A methionine on one strand of the target lay within reach of both of the binder's contacting helices, amid a spread of hydrophobic side chains. The target was MinC from Bacillales, a protein that helps determine where the division septum forms, and the binder was a 74-residue minibinder. All structures and binding outcomes described here came from computation, not from experiment.

Target sequence: MITREEAERLRQETEIVPVAKVIRSGQVLEITGDLLLIGDVNPGGTVKATGNIFIMGALKGLAHAGTEGNIEAVIAASVMKPSQLRISDCINRAPDHVPEEESRVMECAYISDSQQIVVDRLQVLMKKRPSLTRFEGGL

Starting binder: DDKSIFARLLATIIRLAFDDDDIDPAEFAKRAAEFLRAFGDLSEEVRKYLKELEKEDDAEDIIKIFLKIIKALA

Modelled complex:
């Protein structure tokens, strides 16, 4: 039997937590659930979430999604230039030749079938995490 | 109805826009529309409304378009 506080926490964990601010060097934002950040994560700034992280802005610091072990968690940002990406226990140790291609906008990070973090266009989520983009219950 | 993460993001974006008087609604709506449109598998109807949203700068019209998107997702 769960307590009243546990029930309330569970409801909060299923909602997306909105935060509108810039995360500056040395600052750490940590939330339970999915994070929607409207703002930037500057170098030296850190954002952490037990679920997904969605950033309407530039990610230049550290982002850690799925902090309690959810390997399906994703990180999405309008501009993806992170110092480090983490999903669950996986750290982005990009291959030596990860392209610093021309400015990429609307990118996401996820754990691939090879159990490595990959960064690709946000549209790739349609194929890799269809539950994120599918409308359930609508017929 | 169960809601996809897209619908939950949309609802959260709308709630923040209405709760924060300091947010420029046109700039916010444009950023949100660009972000949301990047998610694939959206119906042509929803994509059309997201494009309309990017062009709007009047808060009342932005609200109406958000409501149309919510209806199209149901």
């Amino acid at each position: 039997m769960i307590t009243r506080e546990e029930a309330e926490r569970l409801r909060q964990e299923t909602e997306i937590v909105p935060v509108a601010k810039v995360i500056r060097s040395g600052q750490v934002l940590e939330i339970t659930g999915d994070l929607l950040l409207i703002g930037d994560v500057n170098p030296g700034g850190t954002v952490k979430a037990t679920g997904n992280i969605f950033i309407m802005g530039a990610l230049k610091g550290l982002a850690h999604a799925g902090t309690e072990g959810n390997i399906e968690a994703v990180i999405a940002a309008s501009v993806m230039k992170p110092s480090q990406l983490r999903i669950s226990d996986c750290i982005n140790r990009a291959p030596d030749h990860v392209p610093e291609e021309e400015s990429r906008v609307m990118e996401c990070a996820y754990i691939s079938d090879s159990q490595q973090i990959v960064v690709d266009r946000l549209q790739v989520l349609m194929k890799k995490r269809p539950s994120l983009t599918r409308f359930e219950g609508g017929l | 109805d169960d809601k996809s993460i897209f619908a939950r993001l949309l609802a959260t974006i709308i709630r923040l826009a209405f709760d924060d008087d300091d947010i420029d609604p046109a700039e916010f709506a444009k950023r949100a529309a660009e972000f949301l449109r990047a998610f694939g598998d959206l119906s042509e109807e929803v994509r059309k409304y997201l494009k309309e949203l990017e062009k709007e700068d009047d808060a009342e019209d932005i609200i109406k378009i958000f409501l149309k998107i919510i209806k199209a997702l149901a």

That methionine was M56. The binder's first helix ran across the target's I16, P18, L36 and F54, while its second reached from I38 past M56 toward L122. Each mutant was compared with its parent, the best design up to that point.

The first mutant carried G40A, in the loop after helix 2, where the glycine had only grazed the target's M126. The change was predicted to improve binding. The alanine rested against the target's Q123, although the binder's S4 lost its packing on F135. A methyl group may have added a little contact surface or steadied the loop. This mutant became the parent.

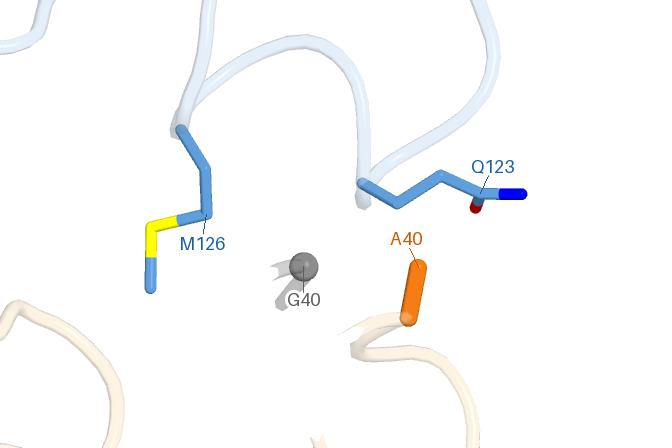
G40A beside the target's Q123 and M126, with the old side chain in gray, the new one in orange and target residues in blue. Dashes in these pictures mark polar contacts in a single prediction; only those that persist from model to model count as bonds in the text.

R31Y, A38G and A40P came together. In helix 2, R31 had formed a salt bridge with the target's D40, lain against M56 and hydrogen-bonded to its backbone, while A38 had touched M106 and L122. A40, in the loop, had touched Q123. The combination was predicted to impair binding severely. No reliable pose emerged, and this mutant alone could not separate the loss of the arginine from the backbone effects of glycine and proline.

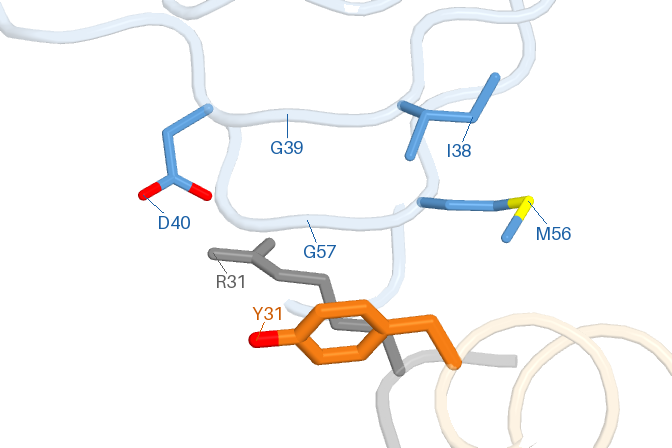
R31Y near the target's I38, G39, D40, M56 and G57.

R31Y was then made alone, replacing the arginine that had engaged the target's D40 and M56. It was predicted to be very harmful, again leaving no dependable model of the complex. This change was therefore enough to account for the previous result. Tyrosine lacks both the positive charge and the flexible reach of arginine, and probably could not serve an aspartate and a backbone carbonyl at once.

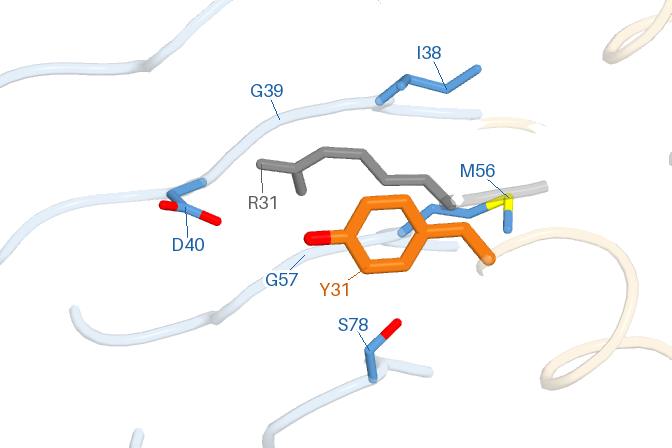
R31Y among the target's I38, D40, M56, G57 and S78.

Another mutant combined I13M in helix 1 with E34D and A38G in helix 2. I13 had sat against the target's M56, E34 had brushed M106, and A38 had rested on M106 and L122. Predicted binding was essentially unchanged, and the parent stayed. The new methionine still met M56, the aspartate still skimmed M106, and the glycine kept only faint contacts. Small gains elsewhere, such as the binder's L9 reaching L36, may have offset the missing methyl group.

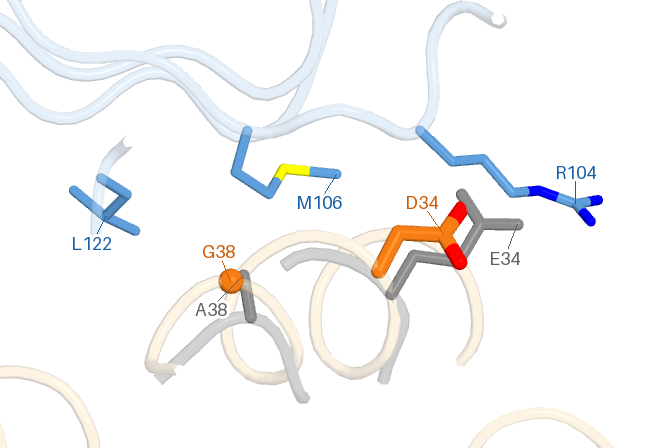
A38G and E34D near the target's R104, M106 and L122.

I5L and I13L exchanged two isoleucines in helix 1, the first lying on the target's F54 and L132 and the second on M56. Together they were predicted to strengthen binding greatly. L5 kept the same partners, while L13 spread across L36, I38 and M56. The binder's L9, L16 and F35 also picked up L36, A20 and I55, respectively, though A40 let go of Q123. Leucine branches farther from the backbone and suits a helix better, which may have let helix 1 settle more closely on the strands. Neither change was isolated, and both were carried forward.

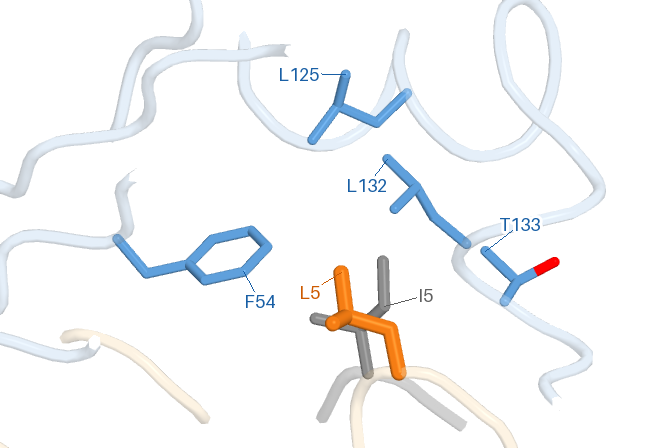
I5L beside the target's F54, L125, L132 and T133.

I23V and E34R altered the loop between the helices, where I23 had touched the target's A20, and helix 2, where E34 had barely reached M106. The pair was predicted to be harmless but brought no gain, so it was not kept. The valine only grazed A20, and the arginine remained at the fringe of M106. Tolerance of a charge reversal suggested that position 34 contributed little.

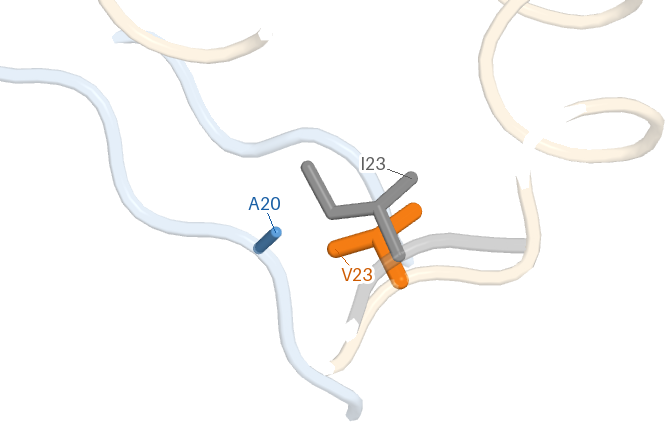
I23V next to the target's A20.

S4Y replaced a serine near the start of helix 1 that had lain against the target's T133. It was expected to hurt binding. The tyrosine actually touched more of the target, covering T133, R134 and F135, so the contacts did not explain the loss. Fitting a large ring beside the target's C-terminal tail may have carried a cost of its own.

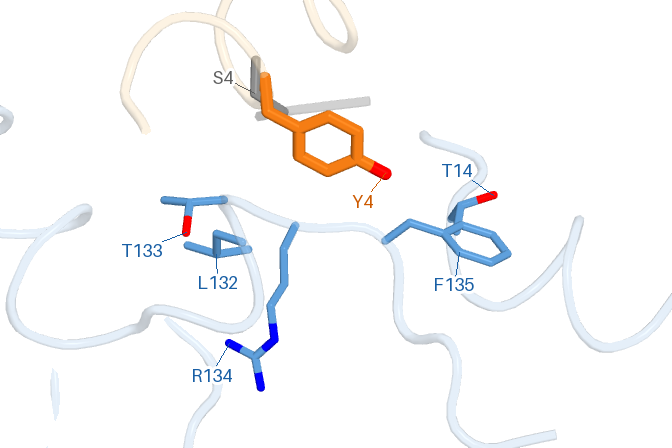
S4Y beside the target's L132, T133, R134 and F135.

L9S, L16I and D19N all fell in helix 1. L9 had covered the target's L36 and F54, L16 had met P18, A20 and I38, and D19 had no consistent partner. Binding was predicted to weaken drastically, and the mutant could not be placed with confidence. A small polar serine over the hydrophobic strands was the likeliest cause, although isoleucine's different shape at position 16 could have contributed.

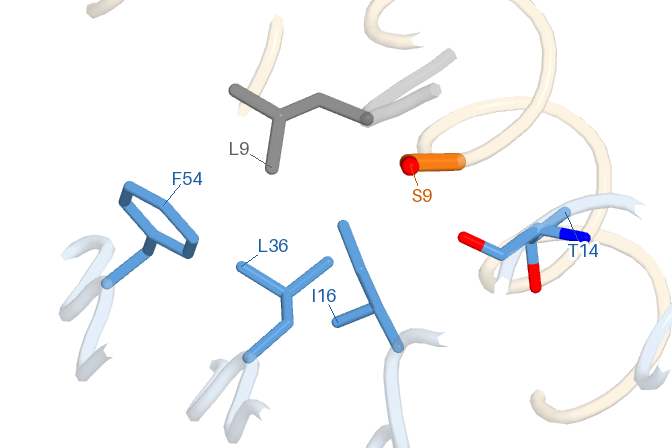
L9S, laid onto the parent's pose, with the target's T14, I16, L36 and F54.

I23W put tryptophan at the loop position that had touched the target's A20. It was predicted to make no real difference and was set aside. The ring found no lasting contact, while the binder's R31 gained a hydrogen bond to the backbone of G39. As with the valine, contact between this loop and A20 appeared dispensable.

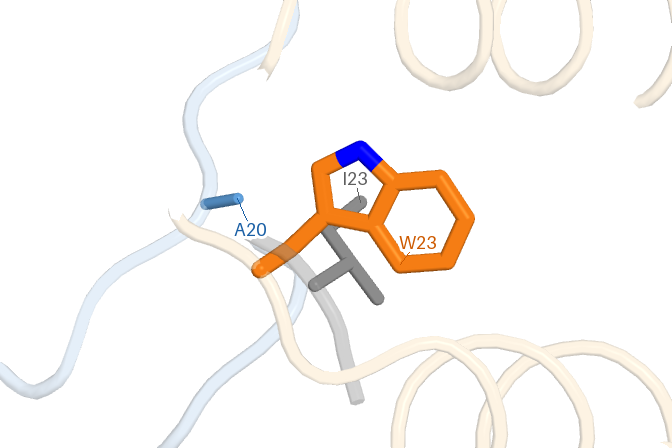
I23W near the target's A20.

L5D substituted aspartate for the helix 1 leucine that had rested on the target's F54 and L132. The change was predicted to impair binding. The aspartate kept L132 and made a backbone hydrogen bond with S131, but it left F54 and sat near the target's similarly charged D34. The pose shifted, and the binder's L13 and L16 lost I38 and A20, respectively. New contacts with R134 and F135 apparently did not make up for charge repulsion and poorer hydrophobic packing.

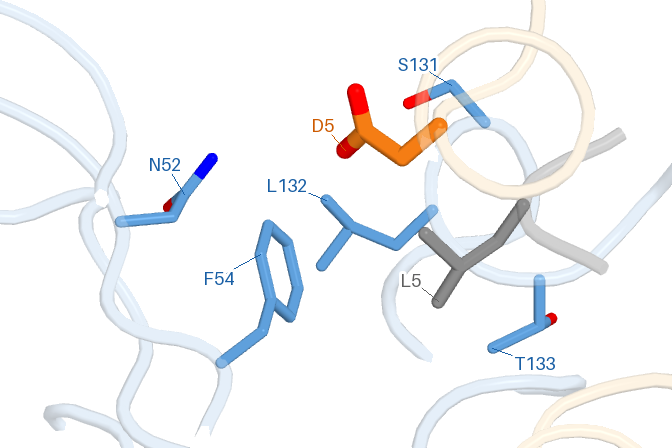
L5D among the target's N52, F54, S131, L132 and T133.

T12W, F18I and D20F were introduced together. T12, in helix 1, had lain over the target's I16, P18 and L36. F18, farther along, had no regular contact, and D20, in the loop, had just brushed the target's A20. The set was expected to hurt badly, and it yielded no trustworthy pose. Tryptophan may have been too bulky for the space between helix and strand, but the other changes could not be cleared.

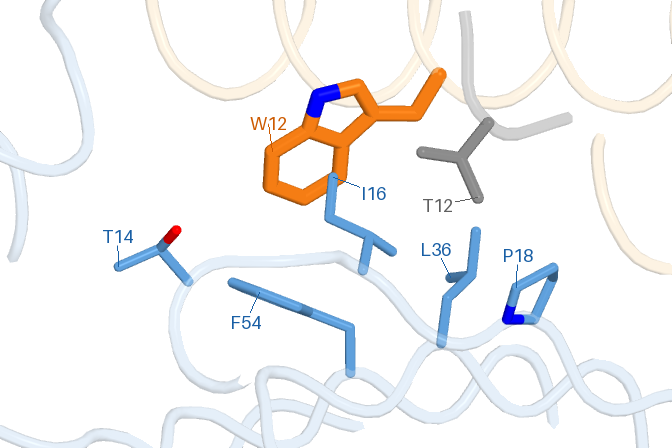
T12W with the target's T14, I16, P18, L36 and F54.

F18L, on its own, changed a helix 1 residue that had made no stable contact with the target. The prediction for binding stayed about level, and the parent was retained. Leucine did not engage the target either, consistent with a position outside the interface.

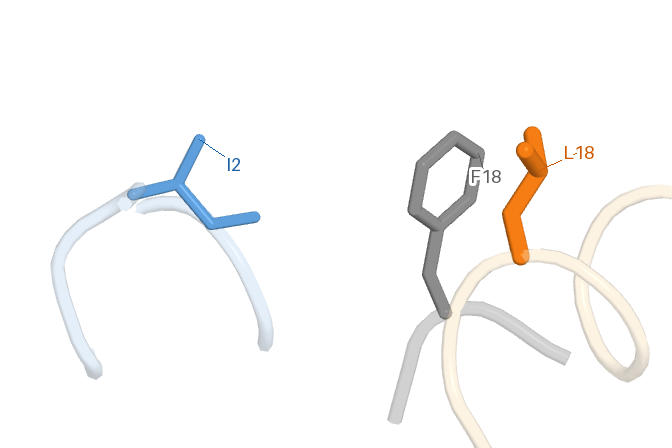
F18L shown with the target's I2.

A11S in helix 1 was joined by R31E and A32V in helix 2. A11 had no steady partner and A32 had grazed the target's M56, while R31 had touched G39, paired with D40 and hydrogen-bonded to the M56 backbone. These changes were predicted to be highly harmful. No convincing pose remained. Glutamate would put a negative charge beside the target's D40, and the earlier result with tyrosine made position 31 the leading suspect, though it was not isolated here.

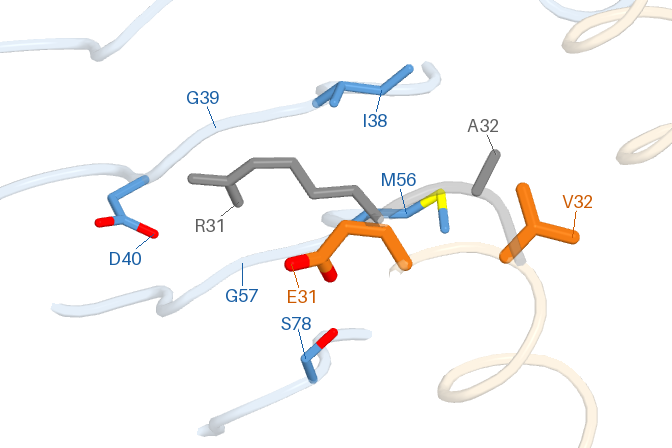
R31E and A32V near the target's I38, G39, D40, M56 and S78.

In another mutant, A11T, F28P and E34A replaced a noncontacting alanine in helix 1 and two helix 2 residues, F28 on the target's I38 and E34 at the edge of M106. Predicted binding was much weaker. Proline still touched I38, and the other two positions behaved as before. The binder's A32 gained M56, but L16 and I23 both lost A20. These modest shifts hardly explained so large a drop. Proline may have disturbed helix 2 or covered I38 less fully than the aromatic ring.

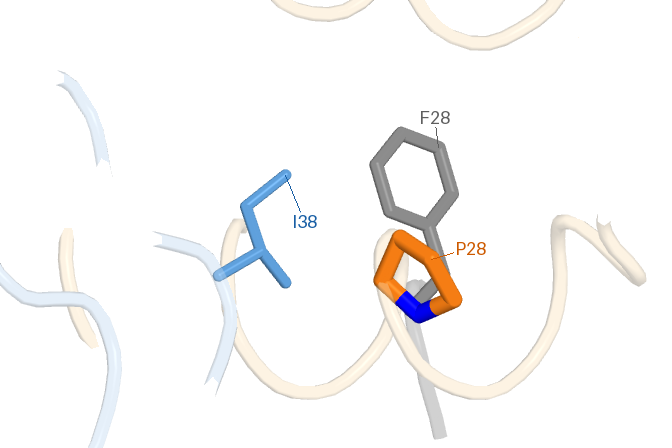
F28P against the target's I38.

T12Q and F18R in helix 1 were combined with A38G in helix 2. T12 had touched the target's I16, P18 and L36, and F18 had no steady contact. A38 had rested on M106, with a backbone hydrogen bond to Q123. The combination was predicted to be helpful and became the parent. Glutamine kept I16 and P18 but not L36, arginine stayed clear of the target, and glycine made only glancing contacts. The binder's L16 also lost A20. The contacts thus offered no clear reason for the gain. A flexible glutamine may have fitted the strand better, or arginine may have suited an exposed position, but no single change could be credited.

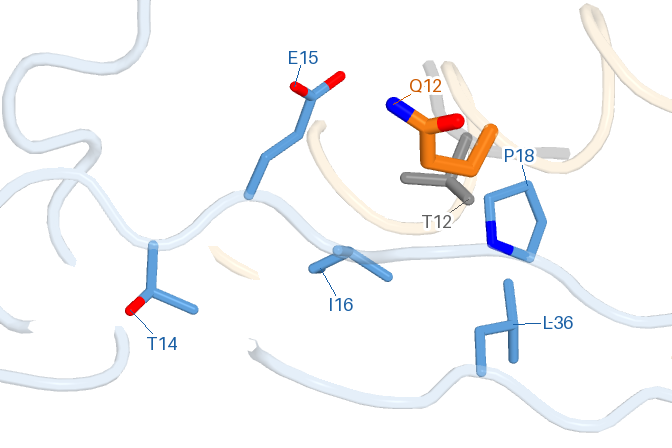
T12Q beside the target's T14, E15, I16, P18 and L36.

S4Y, I23V and A40P were applied to this parent. S4 had lain against the target's T133 and hydrogen-bonded to its backbone, while the loop residues I23 and A40 had touched A20 and grazed Q123, respectively. Binding was predicted to be sharply impaired, with no credible pose. S4Y had already been unfavorable alone and I23V had been tolerated, so proline may have deepened the loss by constraining its loop, though it was never tested separately.

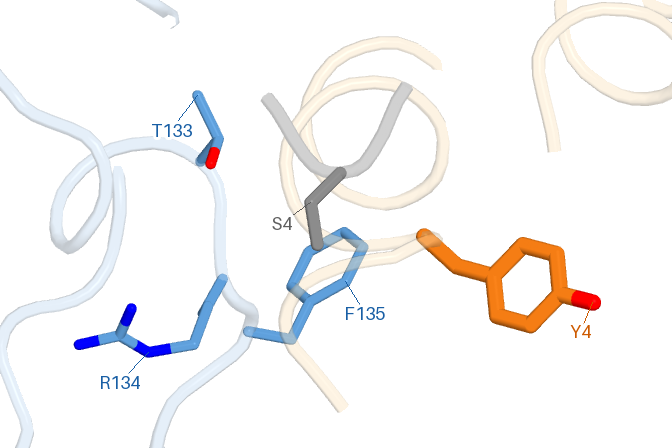
S4Y, laid onto the parent's pose, with the target's T133, R134 and F135.

The best design overall carried I5L, T12Q, I13L, F18R, A38G and G40A. It was predicted to bind far better than the starting design, and its interface was modelled with confidence.

Final binder: DDKSLFARLLAQLIRLARDDDDIDPAEFAKRAAEFLRGFADLSEEVRKYLKELEKEDDAEDIIKIFLKIIKALA

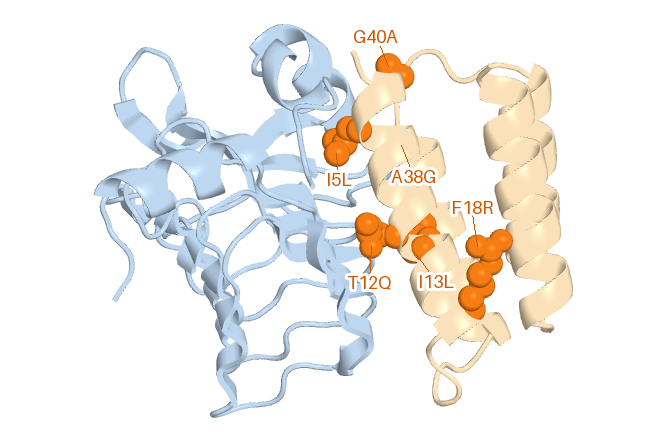
The whole final complex, with the target in pale blue, the binder in pale orange and side chains that differ from the start as orange spheres.

Overall, the predictions favored a binder that covered the target's hydrophobic strands and supplied a positive charge at their edge. Leucines at binder positions 5, 9, 13 and 16 lay across F54, L36, M56, I38 and P18, with Q12 over I16 and P18. Aromatic side chains at 28, 35 and 39 met I38, the M56 and A76 patch, and L122, respectively. Arginine at 31 was the clearest requirement, pairing with the target's D40 and bonding to the M56 backbone, while R8 paired with the target's D34. Binder positions 18, 23 and 34 were permissive. The predictions argued against losing R31, an acid at position 5 and a bulky ring at 4. Less certainly, because these came only in combinations, they disfavored a small polar residue at 9, tryptophan at 12 and proline at 28 or 40.